Engineer: The problem is to fit a nanobody against a patch where greasy and aromatic side chains sit among polar groups, charges and exposed backbone. The target is a methylated-DNA-[protein]-cysteine S-methyltransferase DNA binding domain-containing protein from a SAR202 cluster bacterium.

Target sequence: MINCANKLPNTFEKIYAVVSSIPLGLVMTYSQVALYSGVTNPRLVGNALFKLNENNRNIPWQRVVNSRGRISDRSQEQMKNQKNLLESEGVCFDENDRIDLDIYGV

Starting nanobody: QVQLQESGGGLVQAGGSLRLSCAASGYTGSINTNGWYRQAPGKEREFVAAINRRGITLYADSVKGRFTISRDNAKNTVYLQMNSLKPEDTAVYYCAADTLGGGGEFYWGQGTQVTVSS

Predicted complex (target, then binder):
Amino acid sequence: MINCANKLPNTFEKIYAVVSSIPLGLVMTYSQVALYSGVTNPRLVGNALFKLNENNRNIPWQRVVNSRGRISDRSQEQMKNQKNLLESEGVCFDENDRIDLDIYGV
Amino acid sequence: QVQLQESGGGLVQAGGSLRLSCAASGYTGSINTNGWYRQAPGKEREFVAAINRRGITLYADSVKGRFTISRDNAKNTVYLQMNSLKPEDTAVYYCAADTLGGGGEFYWGQGTQVTVSS
Repeated sequence: MINCANKLPNTFEKIYAVVSSIPLGLVMTYSQVALYSGVTNPRLVGNALFKLNENNRNIPWQRVVNSRGRISDRSQEQMKNQKNLLESEGVCFDENDRIDLDIYGV
Repeated sequence: QVQLQESGGGLVQAGGSLRLSCAASGYTGSINTNGWYRQAPGKEREFVAAINRRGITLYADSVKGRFTISRDNAKNTVYLQMNSLKPEDTAVYYCAADTLGGGGEFYWGQGTQVTVSS
């Protein structure tokens, strides 16, 4: 099967490199990842991370949160999994499921 | 809500230096990360440098050791010091910023031309 049409964009490779650099116990926002990646549209970060779930499990996708310090809306199972991973890394959520980005943000 | 304005571009000979400024106005307290990008004619806009709220920097490989990003929080201004300039650094330079607490907005300046002559 020829897979020429499904080659990952160079921008996704840049996004993965930035996400891989996020230290254990810290997080970045989607727009911050975009900015460090040289990507001009932050929505591409979400797309790249969605694609990653199927193909490369060593990238710390869990360390990317929205600009309000919340896990982005997705399946309840995926949101719970992300929260559990972050908590195991020492990231604390408050009673409103928010991460204090002044403490945990890069 | 945030406006960015670059200045300091111009014509310079190869080997020379320029310092770009990016002044922020509006709701600047929400700014999280500042960056510089550039776009040469016929090329994609590319990343140059970024600095976060803690002062941690990142540079494109092509500019490491020659360019320095810095921020003056009292003036709400970000700088790009460009040394040892080469003709391939010729581009329109844009500053950019992201914010916390909003919809994840990405703000851009209008751009400033840098031309490096041989």

Analyst: Every structure here is computed, as is every judgment that a change strengthens, weakens or preserves binding. Numbering runs sequentially along each chain, without an antibody scheme. In the starting model, CDR1 meets target Q32, L35 and Y36, and CDR2 covers Y36 and reaches the target's C-terminal end. CDR3 stretches from target S31 to S67, while framework residues lie against G38 and T40.

Engineer: The first step pairs G35D in CDR1 with R54K in CDR2. Binder G35 grazes target L35, and R54 hydrogen-bonds to the backbone of target G105. Verdict?

Analyst: Strongly detrimental, by prediction. No reliable bound arrangement emerges. An aspartate beside a leucine could be costly, but the two substitutions cannot be separated here.

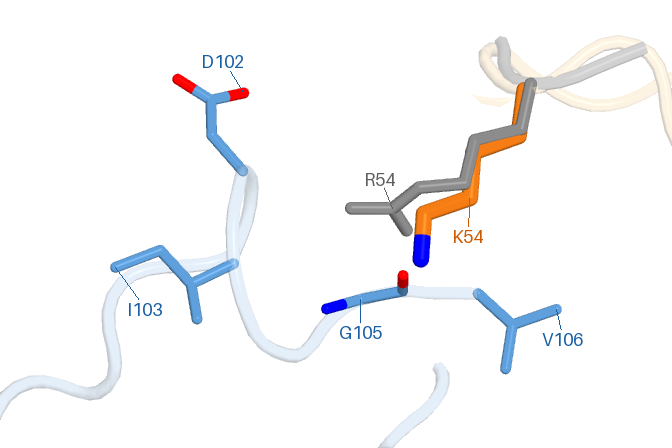
R54K, overlaid on the earlier pose near target D102, I103, G105 and V106, with the old side chain gray, the new one orange and target residues blue. Each close-up shows one of several predicted models, with close polar atoms joined by dashes; the text goes by what most predictions agree on, which may be fewer bonds.

Engineer: In CDR3, G101 shares a backbone hydrogen bond with target S67, and F106 rests on target L35, T40 and P42. Is G101E with F106L deleterious?

Analyst: No, it is predicted to be advantageous, and both carry forward. E101 keeps the backbone bond, lies against target R68 and forms a salt bridge with R98. L106 keeps the old contacts and adds target A34. Charge pairing or a snugger fit could each explain the gain.

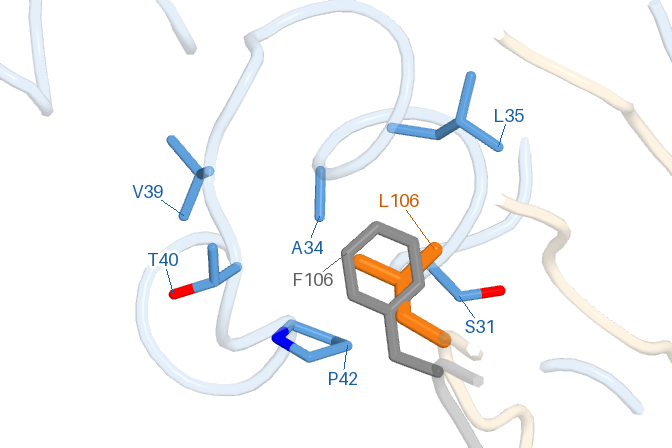
F106L among target S31, A34, L35, V39, T40 and P42.

Engineer: A97 in CDR3 only brushes target L35. How does A97W bind compared with the best design so far?

Analyst: Far more weakly, the model predicts. The tryptophan finds no lasting contact, binder L106 loses target T40 and P42, and binder D98 stops packing against Q32. The large ring probably displaces its own loop.

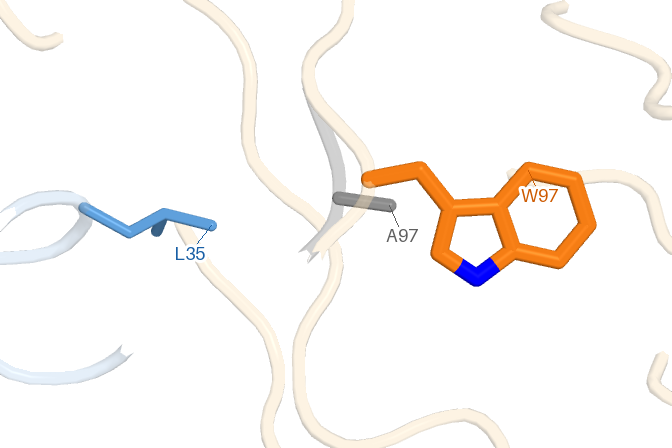
A97W beside target L35.

Engineer: Is G35K, at the glycine skimming target L35, likely to be harmful?

Analyst: Yes, likely very harmful, with no dependable complex predicted. Both charged replacements tried here fare badly, suggesting little room or little tolerance for buried charge.

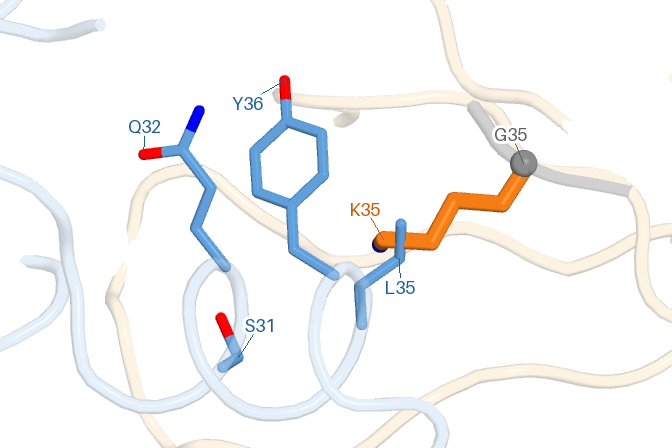
G35K, overlaid on the earlier pose near target S31, Q32, L35 and Y36.

Engineer: G104 in CDR3 lightly touches target S31, P42 and S67. Verdict on G104L?

Analyst: Detrimental in the prediction. The leucine does settle against target Y30, P42 and R43, so the contacts don't explain the loss. The loop may need glycine's flexibility.

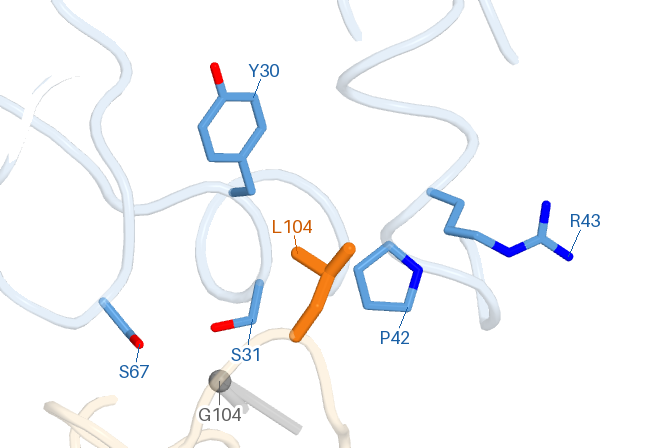
G104L near target Y30, S31, P42, R43 and S67.

Engineer: Binder D98 lies against target S31 and Q32, hydrogen-bonding to S31 and the Q32 backbone. L106 covers target A34, L35, T40 and P42. Is D98G with L106P deleterious?

Analyst: Yes, severely so in the model, which cannot place the binder with confidence. Glycine removes a polar anchor and proline restricts the backbone, and either could be responsible.

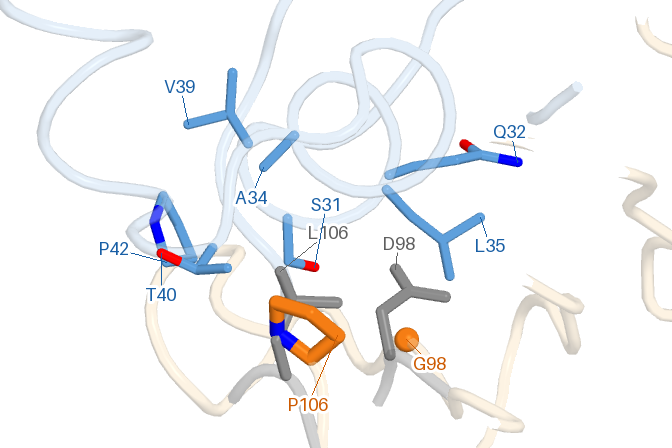
L106P and D98G, overlaid on the earlier pose near target S31, Q32, A34, L35, T40 and P42.

Engineer: Take D98S alone, at that same contact with target S31 and Q32. How does it compare?

Analyst: Its predicted binding is much weaker. Serine keeps the hydrogen bonds but no longer packs against Q32, which binder N32 now engages. Similar bonds evidently aren't enough, so the carboxylate's charge or reach probably matters.

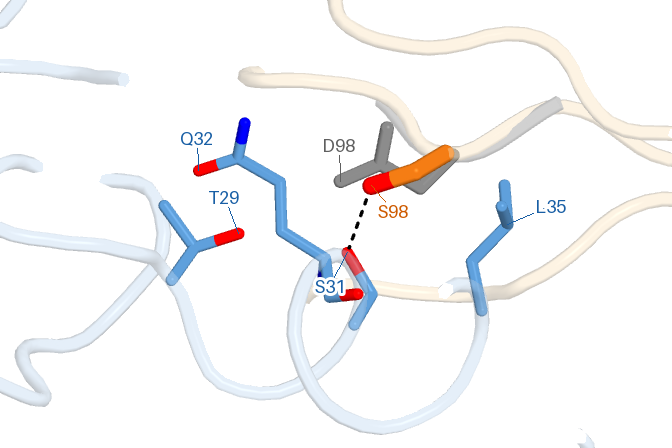
D98S with target T29, S31, Q32 and L35.

Engineer: In the best design so far, N52 in CDR2 leans on target V106. Is N52S likely to be harmful?

Analyst: No, it is predicted to be beneficial, and it is kept. S52 still touches V106, hydrogen-bonds to its backbone, and bonds to target Y36 through its own backbone. Binder I56 regains a bond to Y36 and reaches V106. The shorter side chain seems to let CDR2 sit closer.

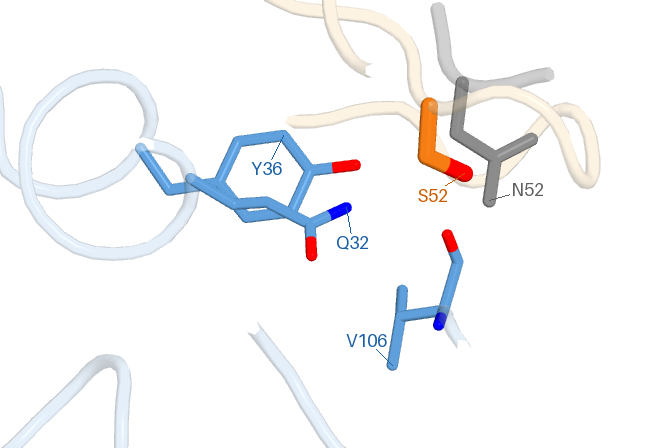
N52S among target Q32, Y36 and V106.

Engineer: R54 now touches target L26 and bonds to the backbone of I103 and G105, while L100 in CDR3 rests on target L101. Verdict on R54K with L100H?

Analyst: A large predicted loss. K54 keeps the backbone bonds but trades L26 for V106, and H100 still meets L101. Binder E101, however, loses its S67 bond and its packing against R68. A polar ring next door may unsettle it, though the lysine could share the blame.

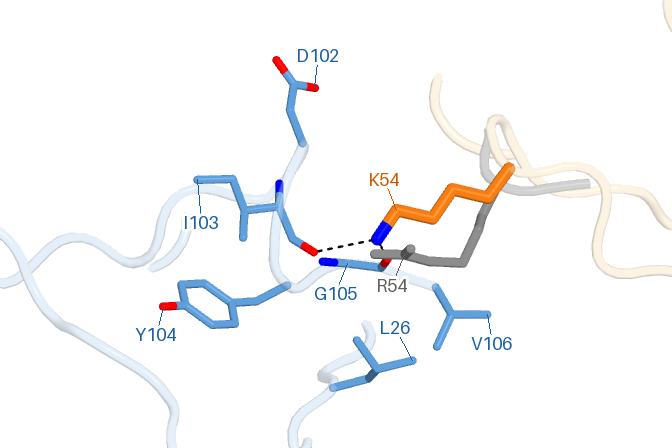
R54K near target L26, I103, G105 and V106.

Engineer: R53 in CDR2 forms a salt bridge with target D102. Binder D98 now bonds to target T29, S31 and the Q32 backbone, and touches L35. Is R53W with D98W deleterious?

Analyst: Yes, heavily, by prediction, and no trustworthy docking results. Both charged groups give way to bulky rings, plausibly costing polar contacts and crowding the interface. Their separate effects are unknown.

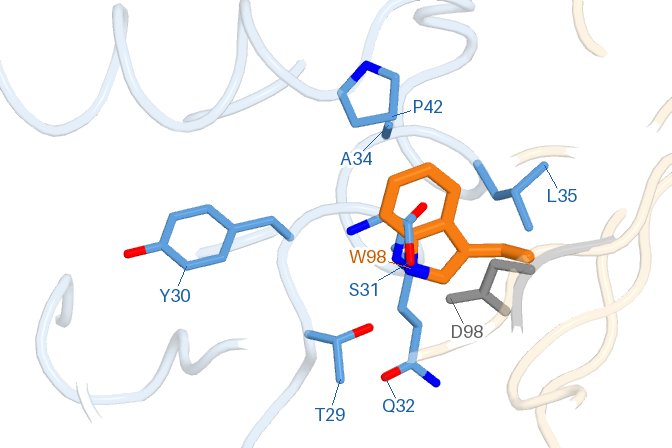
D98W, overlaid on the earlier pose near target T29, S31, Q32 and L35.

Engineer: I51 in CDR2 hardly reaches target Y36. How does I51F bind by comparison?

Analyst: About as well, in the model, so I51 stays. Phenylalanine makes equally little contact, suggesting that this side chain points away from the target.

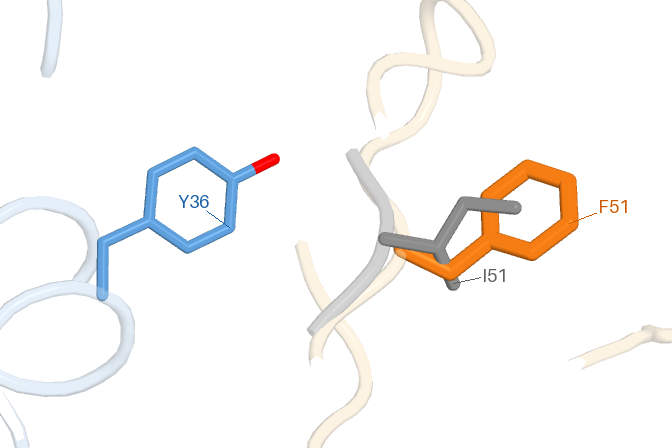
I51F near target Y36.

Engineer: Back at binder A97, with its faint contact to target L35, is A97I likely to be harmful?

Analyst: No, it is predicted to be neutral, and alanine stays. Isoleucine also just brushes L35. There appears to be room for moderate bulk, though not for tryptophan, and no reward for it.

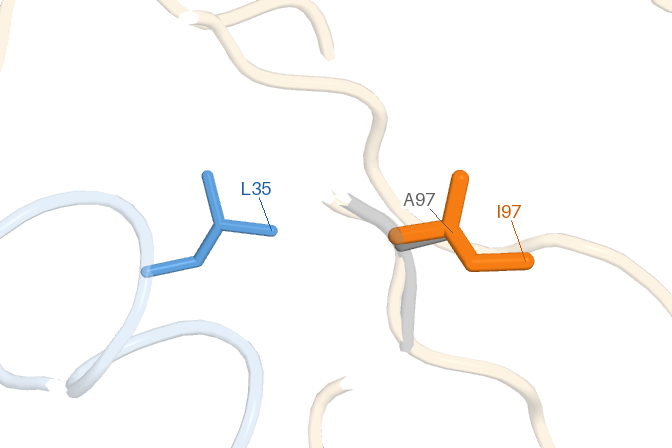
A97I beside target L35.

Engineer: Binder S52 holds target Y36 and V106, and E101 engages target S67, R68 and R98. Verdict on S52G with E101Q?

Analyst: Strongly detrimental, as computed. G52 retains the backbone bond to Y36 but loses V106, and Q101 makes no persistent contact. The missing hydroxyl and the missing charge are both plausible causes.

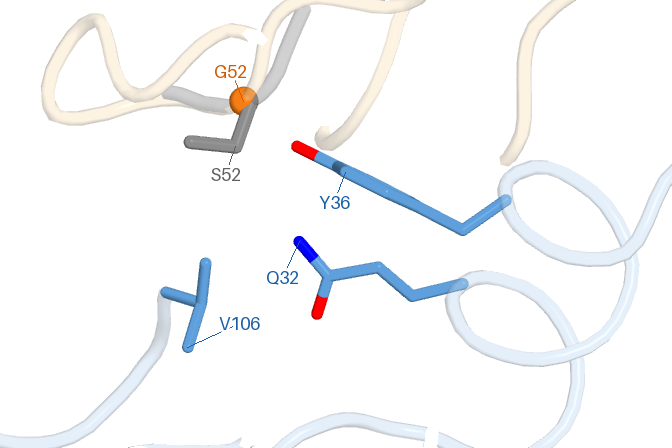
S52G among target Q32, Y36 and V106.

Engineer: In CDR1, N32 skims target T29 and Q32. T33 hydrogen-bonds to target Q32 and presses against it, L35 and Y36. Is N32L with T33L deleterious?

Analyst: Yes, the predicted loss is large, with no credible bound structure. Neither leucine side chain can hydrogen-bond to Q32, and they may crowd it, but the step doesn't isolate either.

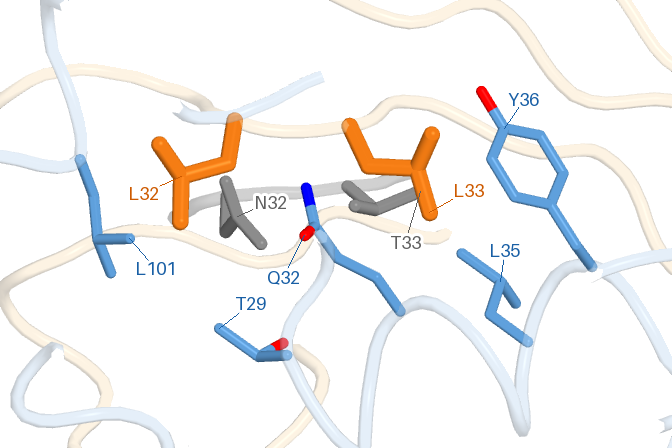
T33L and N32L, overlaid on the earlier pose near target T29, Q32, L35 and Y36.

Engineer: How does I51V with S52W compare? I51 scarcely meets target Y36, while S52 bonds to Y36 and V106.

Analyst: It is expected to bind far more weakly, and its placement is uncertain. I suspect the tryptophan, since position 51 tolerates phenylalanine and serine outdoes the larger asparagine at 52. Valine is untested alone, though.

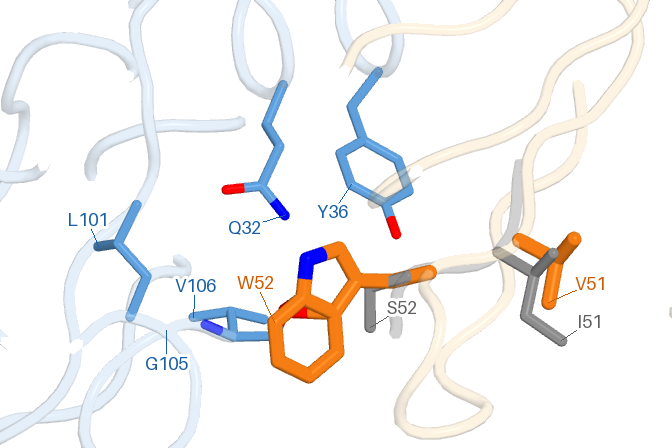
S52W and I51V, overlaid on the earlier pose near target Q32, Y36, G105 and V106.

Engineer: Consider T33 by itself, bonded to target Q32 and nestled against L35 and Y36. Is T33I likely to be harmful?

Analyst: Yes, the prediction is much worse. Isoleucine keeps the packing but loses the hydrogen bond, and binder D98 loses its bonds to target T29 and the Q32 backbone. A larger, nonpolar group seems to disrupt this polar cluster.

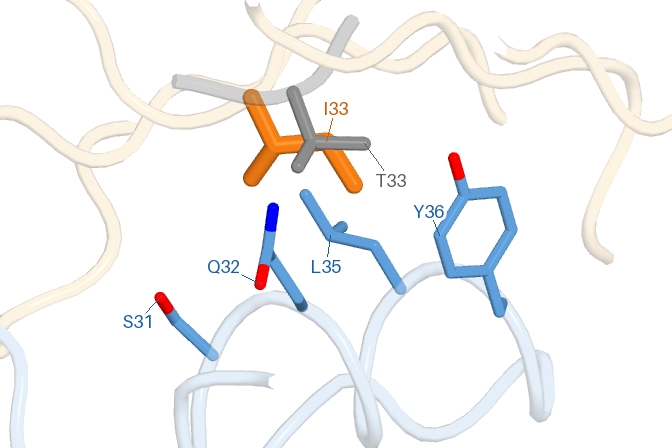
T33I with target S31, Q32, L35 and Y36.

Engineer: And the verdict on T33S, replacing that same threonine against target Q32, L35 and Y36?

Analyst: Beneficial, by prediction, and it carries forward. Serine gives up the packing but keeps the Q32 bond. Binder N32 now bonds to Q32 too, D98 packs against it, and framework Y37 gains a bond to the target G38 backbone. The hydroxyl appears to be what counts, and dropping the methyl may let its neighbours settle.

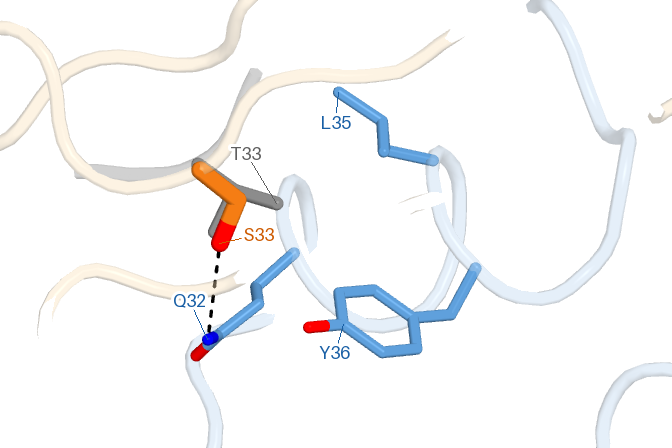
T33S with target Q32, L35 and Y36.

Engineer: R54 touches target L26 and bonds to the I103 and G105 backbone, and L58 in CDR2 rests on target Y36. Is R54K with L58F deleterious?

Analyst: Yes, it is predicted to weaken binding. K54 keeps its bonds but loses L26, F58 still meets Y36, and binder Y37 loses a bond to the target A34 backbone. Every variant containing R54K fares worse, but it never appears alone, so its share is unknown.

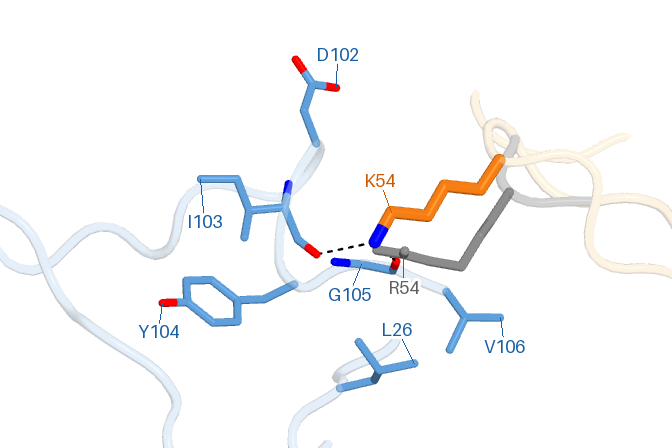
R54K near target L26, I103, G105 and V106.

Engineer: Which design comes out best overall?

Analyst: The one carrying T33S, N52S, G101E and F106L. Its predicted binding is far better than the start's, and its interface is modelled with confidence.

Final nanobody: QVQLQESGGGLVQAGGSLRLSCAASGYTGSINSNGWYRQAPGKEREFVAAISRRGITLYADSVKGRFTISRDNAKNTVYLQMNSLKPEDTAVYYCAADTLEGGGELYWGQGTQVTVSS

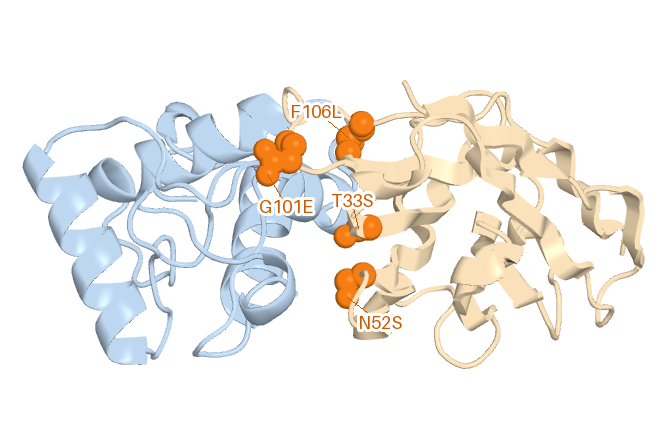
The whole final complex, with the target pale blue, the binder pale orange and side chains that differ from the start as orange spheres.

Engineer: So what does this target want from a binder?

Analyst: The predictions favor a compact polar cluster against target S31 and Q32, with aspartate at binder 98 and a small hydroxyl at 33. They also favor serine at 52, where CDR2 meets target Y36 and V106.

Around that, the best model pairs opposite charges, binder E101 with target R68 and R98, and binder R53 with target D102. Binder R54 and Y37 bond to exposed target backbone. Leucines at binder 58, 100 and 106 cover target Y36, L101 and L35 respectively. Support for these positions comes from contacts or paired substitutions, so it is less direct.

The predictions favor keeping glycine at binder 35 and 104, and avoiding charge at 35, greasy bulk at 33, tryptophan at 97 and loss of the carboxylate at 98. Moderately larger side chains at 51 and 97 bring no predicted gain. Here, preserving the polar contacts with side chains small enough to fit appears to count for more than adding hydrophobic surface.